# An antibody Fv interface with the UPF0235 protein SCALIN_C03_0099

## The covered surface

The binder covered several strands and their adjoining loops on SCALIN_C03_0099, a UPF0235 protein from Planctomycetota. This surface consisted of a hydrophobic patch bordered by polar and charged side chains. All structures and binding effects described here were predicted by computation, and none was measured in the laboratory.

Target sequence: MININAVKDGIVVSVKVQPNASKERVVGEYADQIKIAVTVAPEKGKANKAVVKVLSQWLGIKNSDIQIISGETSRDKKVFIRNINEEDFSRIKI

Starting Fv: VH: DVQLQESGPGLVKPSQSLSLTCSVTGYSITDGLEWNWIRQFPGNKLEWMGYIFDNGDTFYNPSLKNRVSITRDTSKNQFFLKLNSVTAEDTARYYCTRGVLVFDYWGQGTLVTVSA VL: DIVMTQSQKFMSTSVGDRVSITCKASQNIGDWLAWYQQKPGQSPKLLIYSASKRHTGVPDRFTGSGSGTDFTLTINNMKSEDLADYFCQQGQSFPLTFGAGTKLELK

Residues are numbered sequentially along each chain, without an antibody numbering scheme. Binder residues are marked heavy-chain or light-chain.

Target Val7, Val12, Ile69 and Phe80 formed the hydrophobic patch, with Lys8, Asp9, Asp65, Gln67, Lys78 and Arg82 around it. Each candidate was built on the current lead, initially the starting Fv, and compared with it. Substitutions always came in groups, so their individual effects could only be inferred.

## The patch at target Ile69 and Phe80

When heavy-chain L101S and light-chain Y49K were introduced, predicted binding was greatly weakened. Heavy-chain Leu101, in CDR-H3, had packed against target Ile69 and Phe80, and light-chain Tyr49, a framework residue, against target Lys8 and Asp9. The candidate could not be placed reliably, so its contacts were unknown. Serine offers little nonpolar surface, and the new lysine may have been repelled by target Lys8.

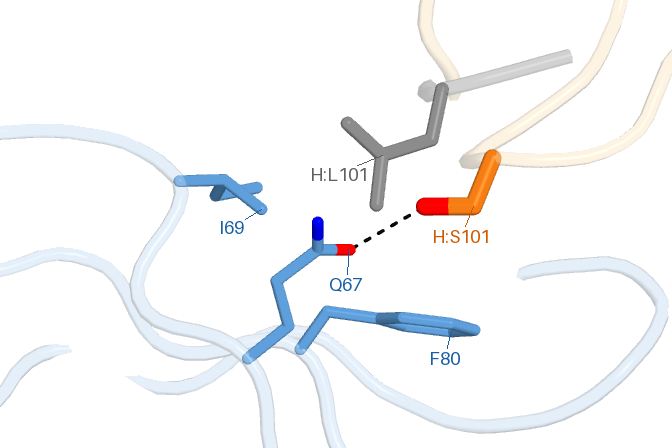
Heavy-chain L101S beside target Gln67, Ile69 and Phe80, with the old side chain gray, the new one orange and target residues blue. Here and below, any dashes link polar atoms that lie close in one sampled model; only those that persist from model to model count as bonds in the text.

The candidate pairing heavy-chain L101F with light-chain F94W showed a large predicted affinity loss. Both substitutions enlarged side chains near target Ile69, which light-chain Phe94 in CDR-L3 had only grazed. No dependable complex emerged. Hydrophobic character was retained, suggesting that shape mattered as well.

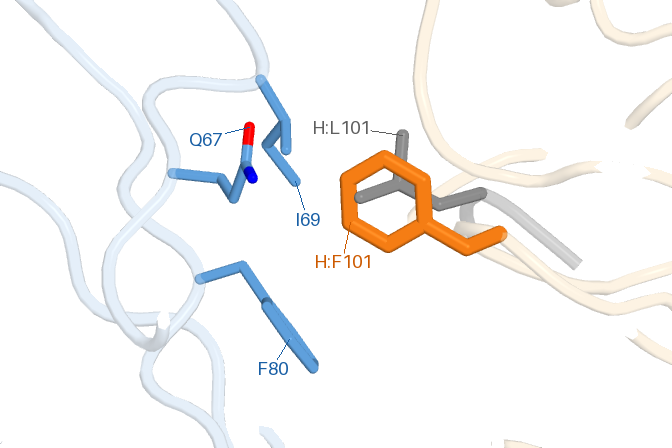
Heavy-chain L101F with target Gln67, Ile69 and Phe80.

Heavy-chain F53H with L101F appeared strongly detrimental to predicted binding. Heavy-chain Phe53, in CDR-H2, had rested on target Ile69 and Lys78, and histidine supplied a smaller, more polar ring. The binding mode was again uncertain. The recurrence of L101F hinted that a rigid ring fitted the patch less well than branched leucine.

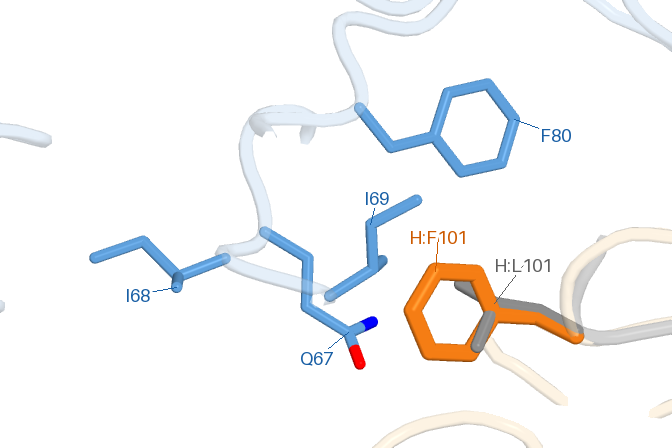
Heavy-chain L101F, superposed on the lead's pose, with target Gln67, Ile68, Ile69 and Phe80.

## CDR-H2 and the light-chain contacts

Computed affinity after heavy-chain Y51L and D54R with light-chain W32F stood far below that of the current lead. Heavy-chain Tyr51 had hydrogen-bonded to the backbone of target Ile69, while heavy-chain Asp54 only brushed target Asn5. Light-chain Trp32, in CDR-L1, had packed against target Asp65, Gln67, Phe80 and Arg82 and hydrogen-bonded to the Ser64 backbone. No trustworthy pose was obtained, but neither leucine nor phenylalanine has a side-chain donor to preserve those bonds.

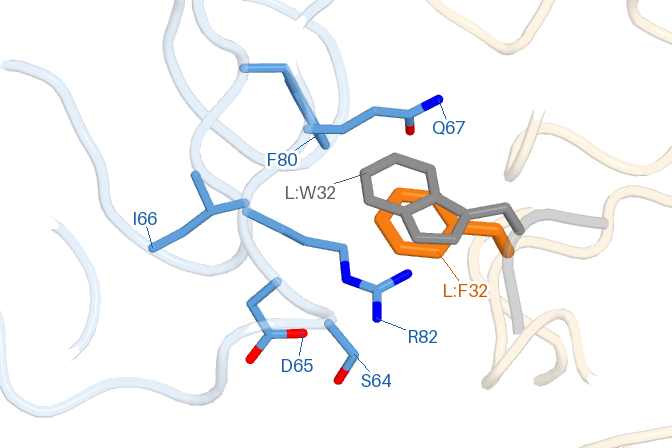
Light-chain W32F with target Ser64, Asp65, Ile66, Gln67, Phe80 and Arg82.

Introducing heavy-chain D54E and light-chain G91E sharply lowered predicted binding and left the pose unresolved. The first substitution lengthened a peripheral acid near target Asn5. The second added bulk and charge in CDR-L3, where the glycine backbone had hydrogen-bonded to target Gln67. Such a close approach may have left little room for glutamate.

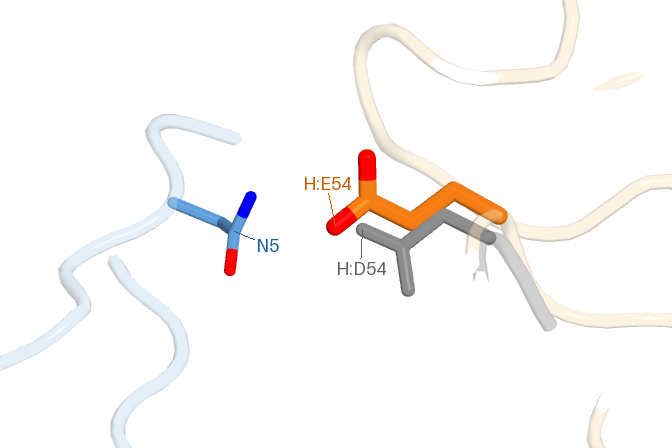
Heavy-chain D54E, superposed on the lead's pose, near target Asn5.

When light-chain Y49K and S93P were introduced together, modelled binding was much weakened, with no convincing docked arrangement. Light-chain Ser93 had made only marginal contact with target Gln67, although proline could have distorted CDR-L3. Lysine again removed the ring lying against target Lys8 and Asp9, and the chance of pairing with Asp9 apparently did not rescue the candidate.

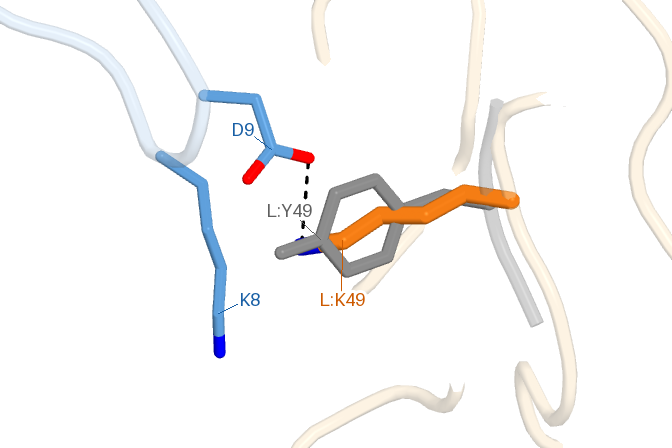
Light-chain Y49K with target Lys8 and Asp9.

The candidate carrying heavy-chain F53Y and L101W suffered a large predicted affinity loss and had no well-defined pose. Tyrosine added only a hydroxyl near target Ile69 and Lys78, whereas tryptophan greatly enlarged the side chain facing Ile69 and Phe80. Crowding at heavy-chain position 101 was a plausible cause, consistent with both L101F candidates.

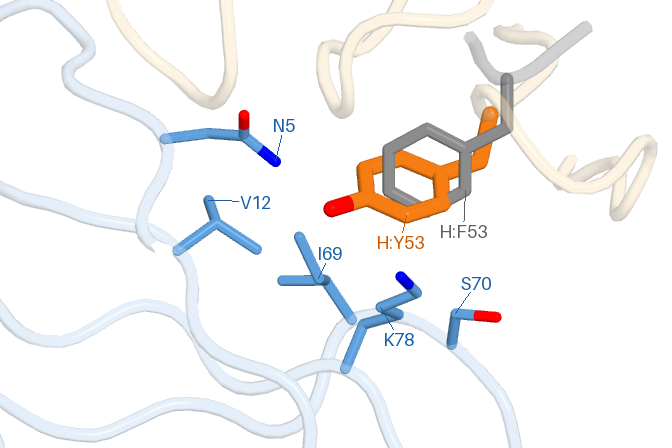
Heavy-chain F53Y with target Asn5, Val12, Ile69, Ser70 and Lys78.

Light-chain W32F with Y49K appeared highly detrimental to computed binding. The pair removed both the indole that spanned target Ser64 to Arg82 and the ring against target Lys8 and Asp9. New contacts could not be assigned, but losing two aromatic supports probably destabilized the light-chain side of the interface.

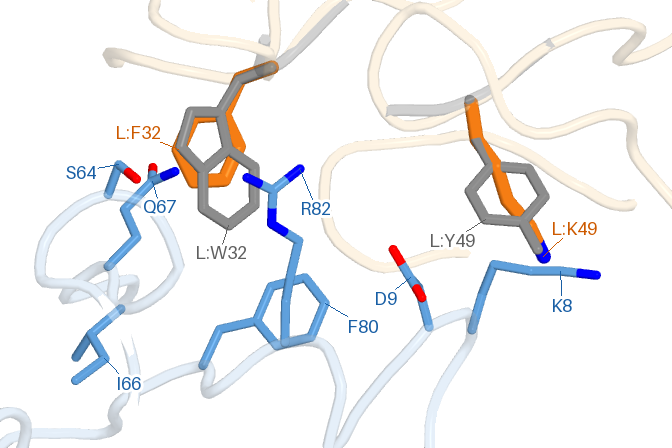
Light-chain W32F and Y49K, superposed on the lead's pose, with target Lys8, Asp9, Ser64, Gln67, Phe80 and Arg82.

Predicted affinity after light-chain D31G, W32Y and S50P fell far below that of the current lead. Light-chain Asp31 had formed a salt bridge with target Arg82, despite lying near the like-charged Asp65. Light-chain Ser50, in CDR-L2, had hydrogen-bonded to target Asp9 and Arg82. The pose was indeterminate, perhaps because all three substitutions disturbed partners of Arg82.

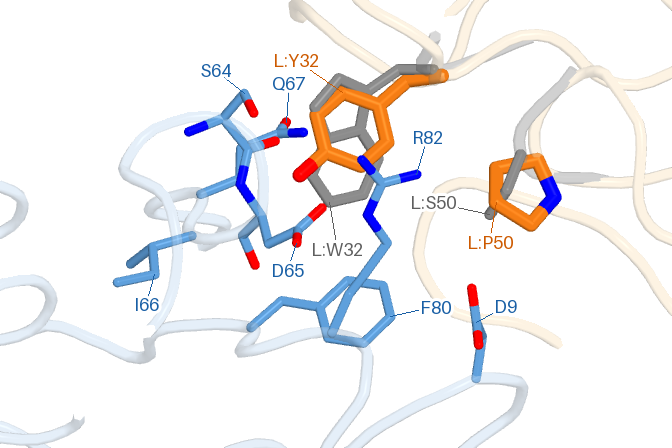
Light-chain W32Y and S50P, superposed on the lead's pose, with target Asp9, Ser64, Asp65, Gln67, Phe80 and Arg82.

## Around target Gln67, Lys8 and Lys78

Introducing light-chain H55R and Q92S greatly lowered modelled binding, and no reliable orientation was found. Light-chain Gln92 had scarcely reached target Gln67, but light-chain His55, in CDR-L2, had hydrogen-bonded to target Lys8. Arginine would have brought a positive charge toward that lysine, making repulsion a likely contributor.

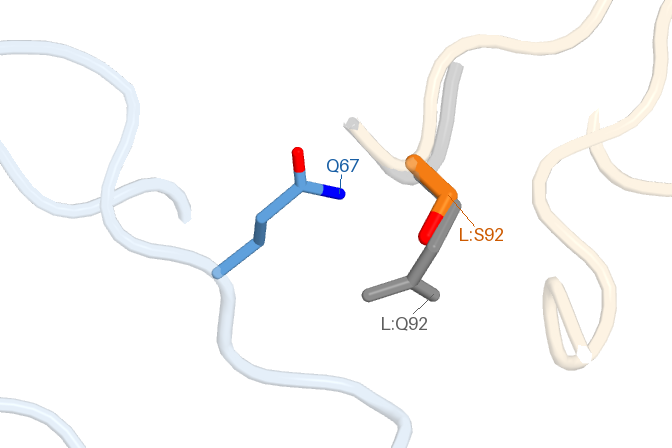
Light-chain Q92S, superposed on the lead's pose, near target Gln67.

When heavy-chain F53D and D104E were introduced with light-chain H55D, predicted binding was improved. Heavy-chain Asp53 exchanged packing on target Ile69 and Lys78 for a salt bridge with Lys78, and the neighboring heavy-chain Asp54 gained one too. Light-chain Asp55 formed a salt bridge with target Lys8 in place of the histidine's hydrogen bond. Heavy-chain Glu104, in CDR-H3, remained as marginal to Lys8 as the aspartate had been, and light-chain Ser50 lost its bond to target Arg82.

Charge complementarity at the two lysines was the likeliest explanation, and it agreed with the result for H55R. This candidate became the current lead, and all three substitutions were carried forward.

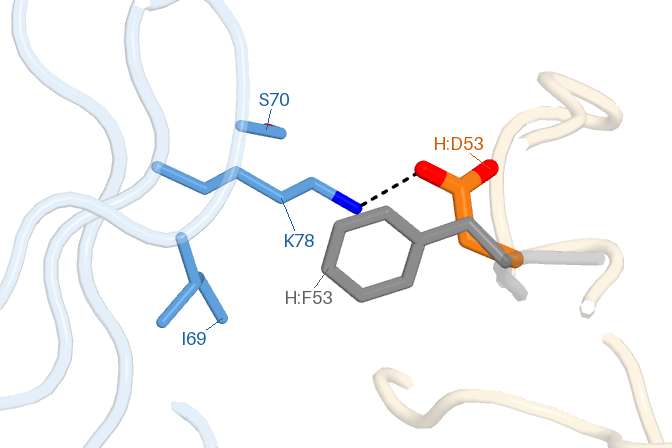
Heavy-chain F53D with target Ile69, Ser70 and Lys78.

The candidate combining heavy-chain E34Q and D53N with light-chain G91V showed a predicted affinity loss. Heavy-chain Gln34, in CDR-H1, hydrogen-bonded to the backbone of target Ile69, which the glutamate had only skimmed. Heavy-chain Asn53 bonded to target Ser70 but gave up the Lys78 salt bridge. Light-chain Val91 kept the backbone bond to target Gln67.

Elsewhere, light-chain Ser50 regained target Arg82 and light-chain Asp31 no longer lay close to target Asp65, but heavy-chain Val100 lost its packing on target Phe80. The neutral hydrogen bonds apparently did not repay the lost charge pairing and packing, and the lead was retained.

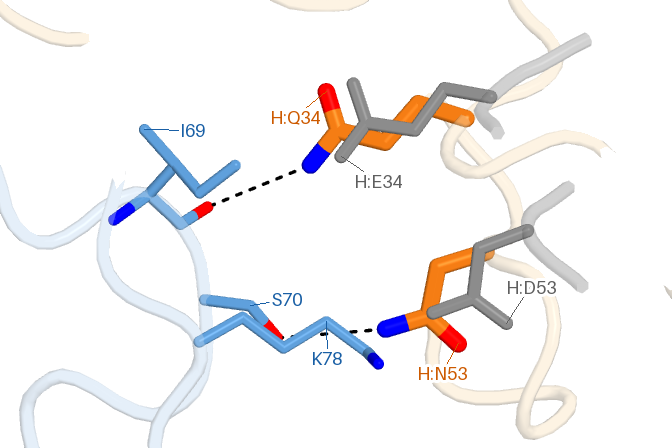
Heavy-chain D53N and E34Q with target Ile69, Ser70 and Lys78.

## The target's N-terminal strand and its surroundings

Heavy-chain L33R with V100W appeared severely detrimental to predicted binding. Heavy-chain Leu33, in CDR-H1, had packed on target Asn5, Val7 and Val12 in the starting Fv, but by this stage made only glancing contact with Ala6 and Val7. Heavy-chain Val100, in CDR-H3, sat against target Val7 and Phe80. The candidate could not be positioned with confidence, possibly because tryptophan overfilled that site.

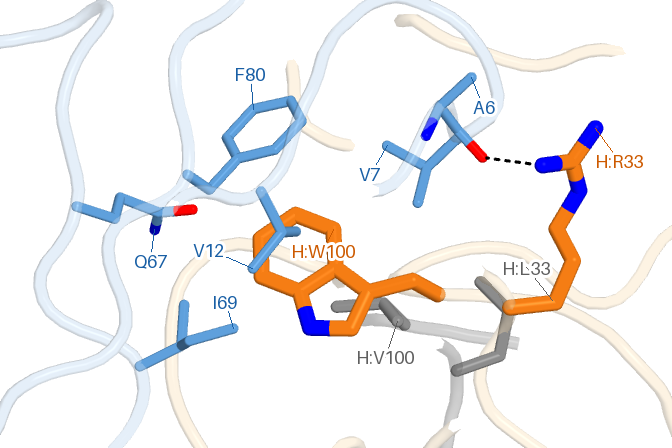
Heavy-chain V100W and L33R with target Ala6, Val7, Val12, Gln67, Ile69 and Phe80.

Computed affinity after heavy-chain L33K and V102Y stood above that of the current lead. Heavy-chain Lys33 replaced the leucine's loose contact with two hydrogen bonds, one from its own backbone to target Asn5 and one to the backbone of target Ala6. Heavy-chain Tyr102, in CDR-H3, only grazed target Lys8 and Arg82, whereas valine had packed on Lys8. Heavy-chain Glu34 took over from Asp54 as a salt-bridge partner of target Lys78, and light-chain Ser50 recovered its bond to target Arg82.

A flexible donor seemed to suit the exposed strand backbone, although the two substitutions were not tested separately. Both were carried forward in the new lead.

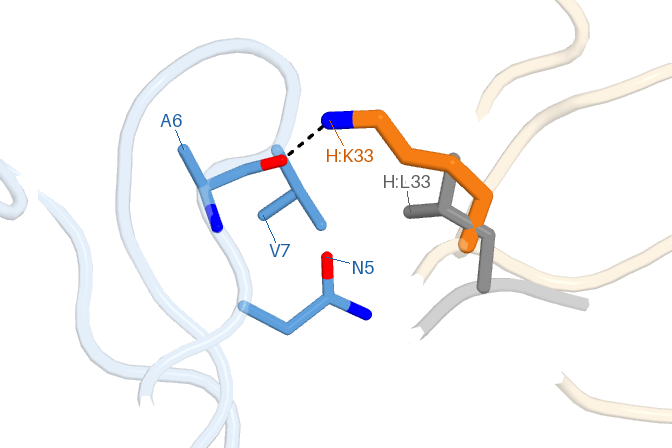
Heavy-chain L33K with target Asn5, Ala6 and Val7.

Introducing heavy-chain G32L and V100Q with light-chain W32E markedly lowered predicted binding and gave no credible pose. Heavy-chain Gly32, in CDR-H1, had been at the fringe of target Asn5. The other two substitutions placed polar groups where valine and tryptophan had covered target Phe80, and the glutamate may also have been repelled by target Asp65.

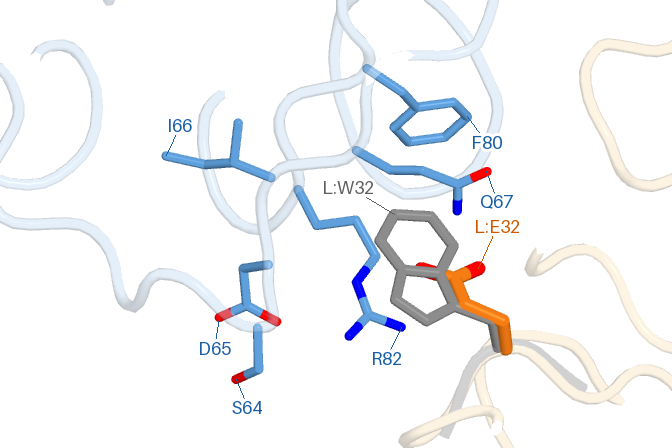
Light-chain W32E, superposed on the lead's pose, with target Ser64, Asp65, Ile66, Gln67, Phe80 and Arg82.

When heavy-chain V100Y was introduced with light-chain S93H and F94L, modelled binding was greatly weakened. Heavy-chain Tyr100 extended the valine's contacts with target Val7 and Phe80 to Val12 and Ile69. Light-chain Leu94 largely lost the packing on target Ile69 that phenylalanine made in the current lead, and light-chain position 93 had no stable contact before or after.

Heavy-chain Lys33 lost its backbone bond to target Asn5, heavy-chain Asp54 replaced Glu34 at target Lys78, and light-chain Gln92 gained a bond to target Gln67. The larger ring may have displaced CDR-H1, but these contacts did not fully explain so large a loss.

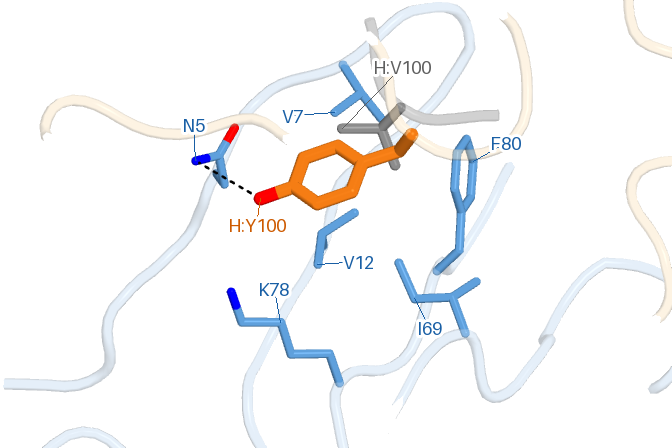
Heavy-chain V100Y with target Asn5, Val7, Val12, Ile69, Lys78 and Phe80.

The candidate with heavy-chain E104A and light-chain Y49R and S93G showed a steep predicted affinity loss, and its placement was uncertain. Heavy-chain Glu104 had been marginal to target Lys8, and light-chain Ser93 had lacked a lasting partner. Removing an acid near Lys8 while replacing the adjacent tyrosine with a cation probably worsened the charge balance, echoing the Y49K candidates.

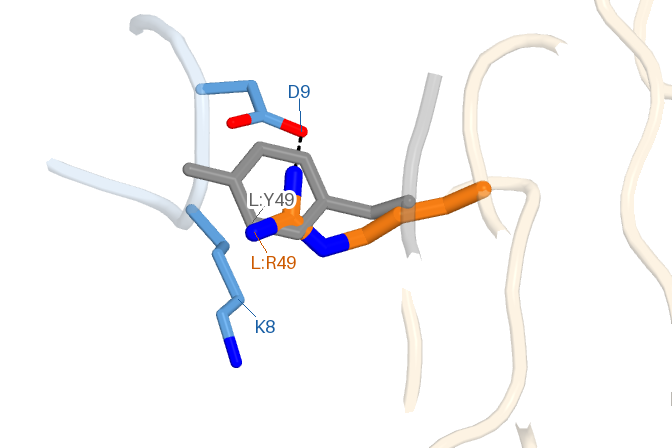
Light-chain Y49R with target Lys8 and Asp9.

Heavy-chain G32L with light-chain G91V appeared detrimental to predicted binding. Heavy-chain Leu32 went beyond the glycine's faint contact, packing on target Asn3 and Asn5 and bonding to Asn5 through its backbone. Heavy-chain Lys33 exchanged its backbone bond to Asn5 for a side-chain bond, while light-chain Val91 preserved the bond to target Gln67. Heavy-chain Val100 and Glu104 gained packing on target Ile69 and Lys8, respectively, and light-chain Asp31 was no longer near target Asp65.

These mostly favorable changes did not account for the decline. Replacing glycines may have strained the loops, and the lead was retained.

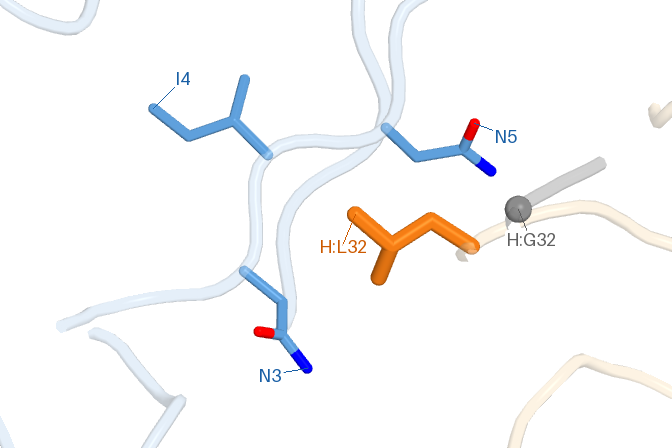
Heavy-chain G32L with target Asn3, Ile4 and Asn5.

## The assembled interface

The best design overall carried heavy-chain L33K, F53D, V102Y and D104E with light-chain H55D. It was predicted to bind far better than the starting Fv, and its interface was modelled with confidence.

Final Fv: VH: DVQLQESGPGLVKPSQSLSLTCSVTGYSITDGKEWNWIRQFPGNKLEWMGYIDDNGDTFYNPSLKNRVSITRDTSKNQFFLKLNSVTAEDTARYYCTRGVLYFEYWGQGTLVTVSA VL: DIVMTQSQKFMSTSVGDRVSITCKASQNIGDWLAWYQQKPGQSPKLLIYSASKRDTGVPDRFTGSGSGTDFTLTINNMKSEDLADYFCQQGQSFPLTFGAGTKLELK

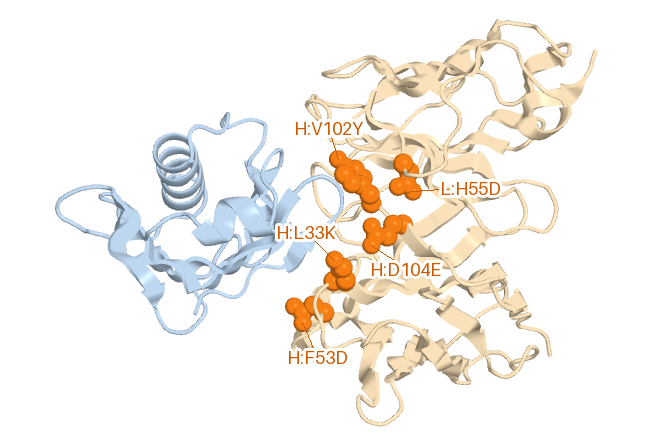
The final complex, with the target pale blue, the binder pale orange and side chains that differ from the start shown as orange spheres.

The predictions favored compact aliphatic side chains at heavy-chain positions 100 and 101, covering target Val7, Ile69 and Phe80. Three light-chain aromatics flanked them: Trp32 across target Asp65, Gln67, Phe80 and Arg82, Tyr49 against Lys8 and Asp9, and Phe94 on Ile69.

At the rim, the models favored complementary charge. Heavy-chain Glu34 and Asp53 paired with target Lys78, while light-chain Asp55, Asp31 and Lys53 paired with target Lys8, Arg82 and Asp9, respectively. Hydrogen bonds completed the interface, from heavy-chain Lys33 to target Asn5 and Ala6, light-chain Ser50 to target Asp9 and Arg82, and the light-chain Gly91 backbone to target Gln67.

With the caveat that no substitution was tested alone, the predictions argued against aromatic or polar residues at heavy-chain positions 100 and 101, replacement of light-chain Trp32, and cations near target Lys8. They also disfavored neutralizing the acids beside target Lys78 and enlarging heavy-chain Gly32 or light-chain Gly91, even where the change added contacts.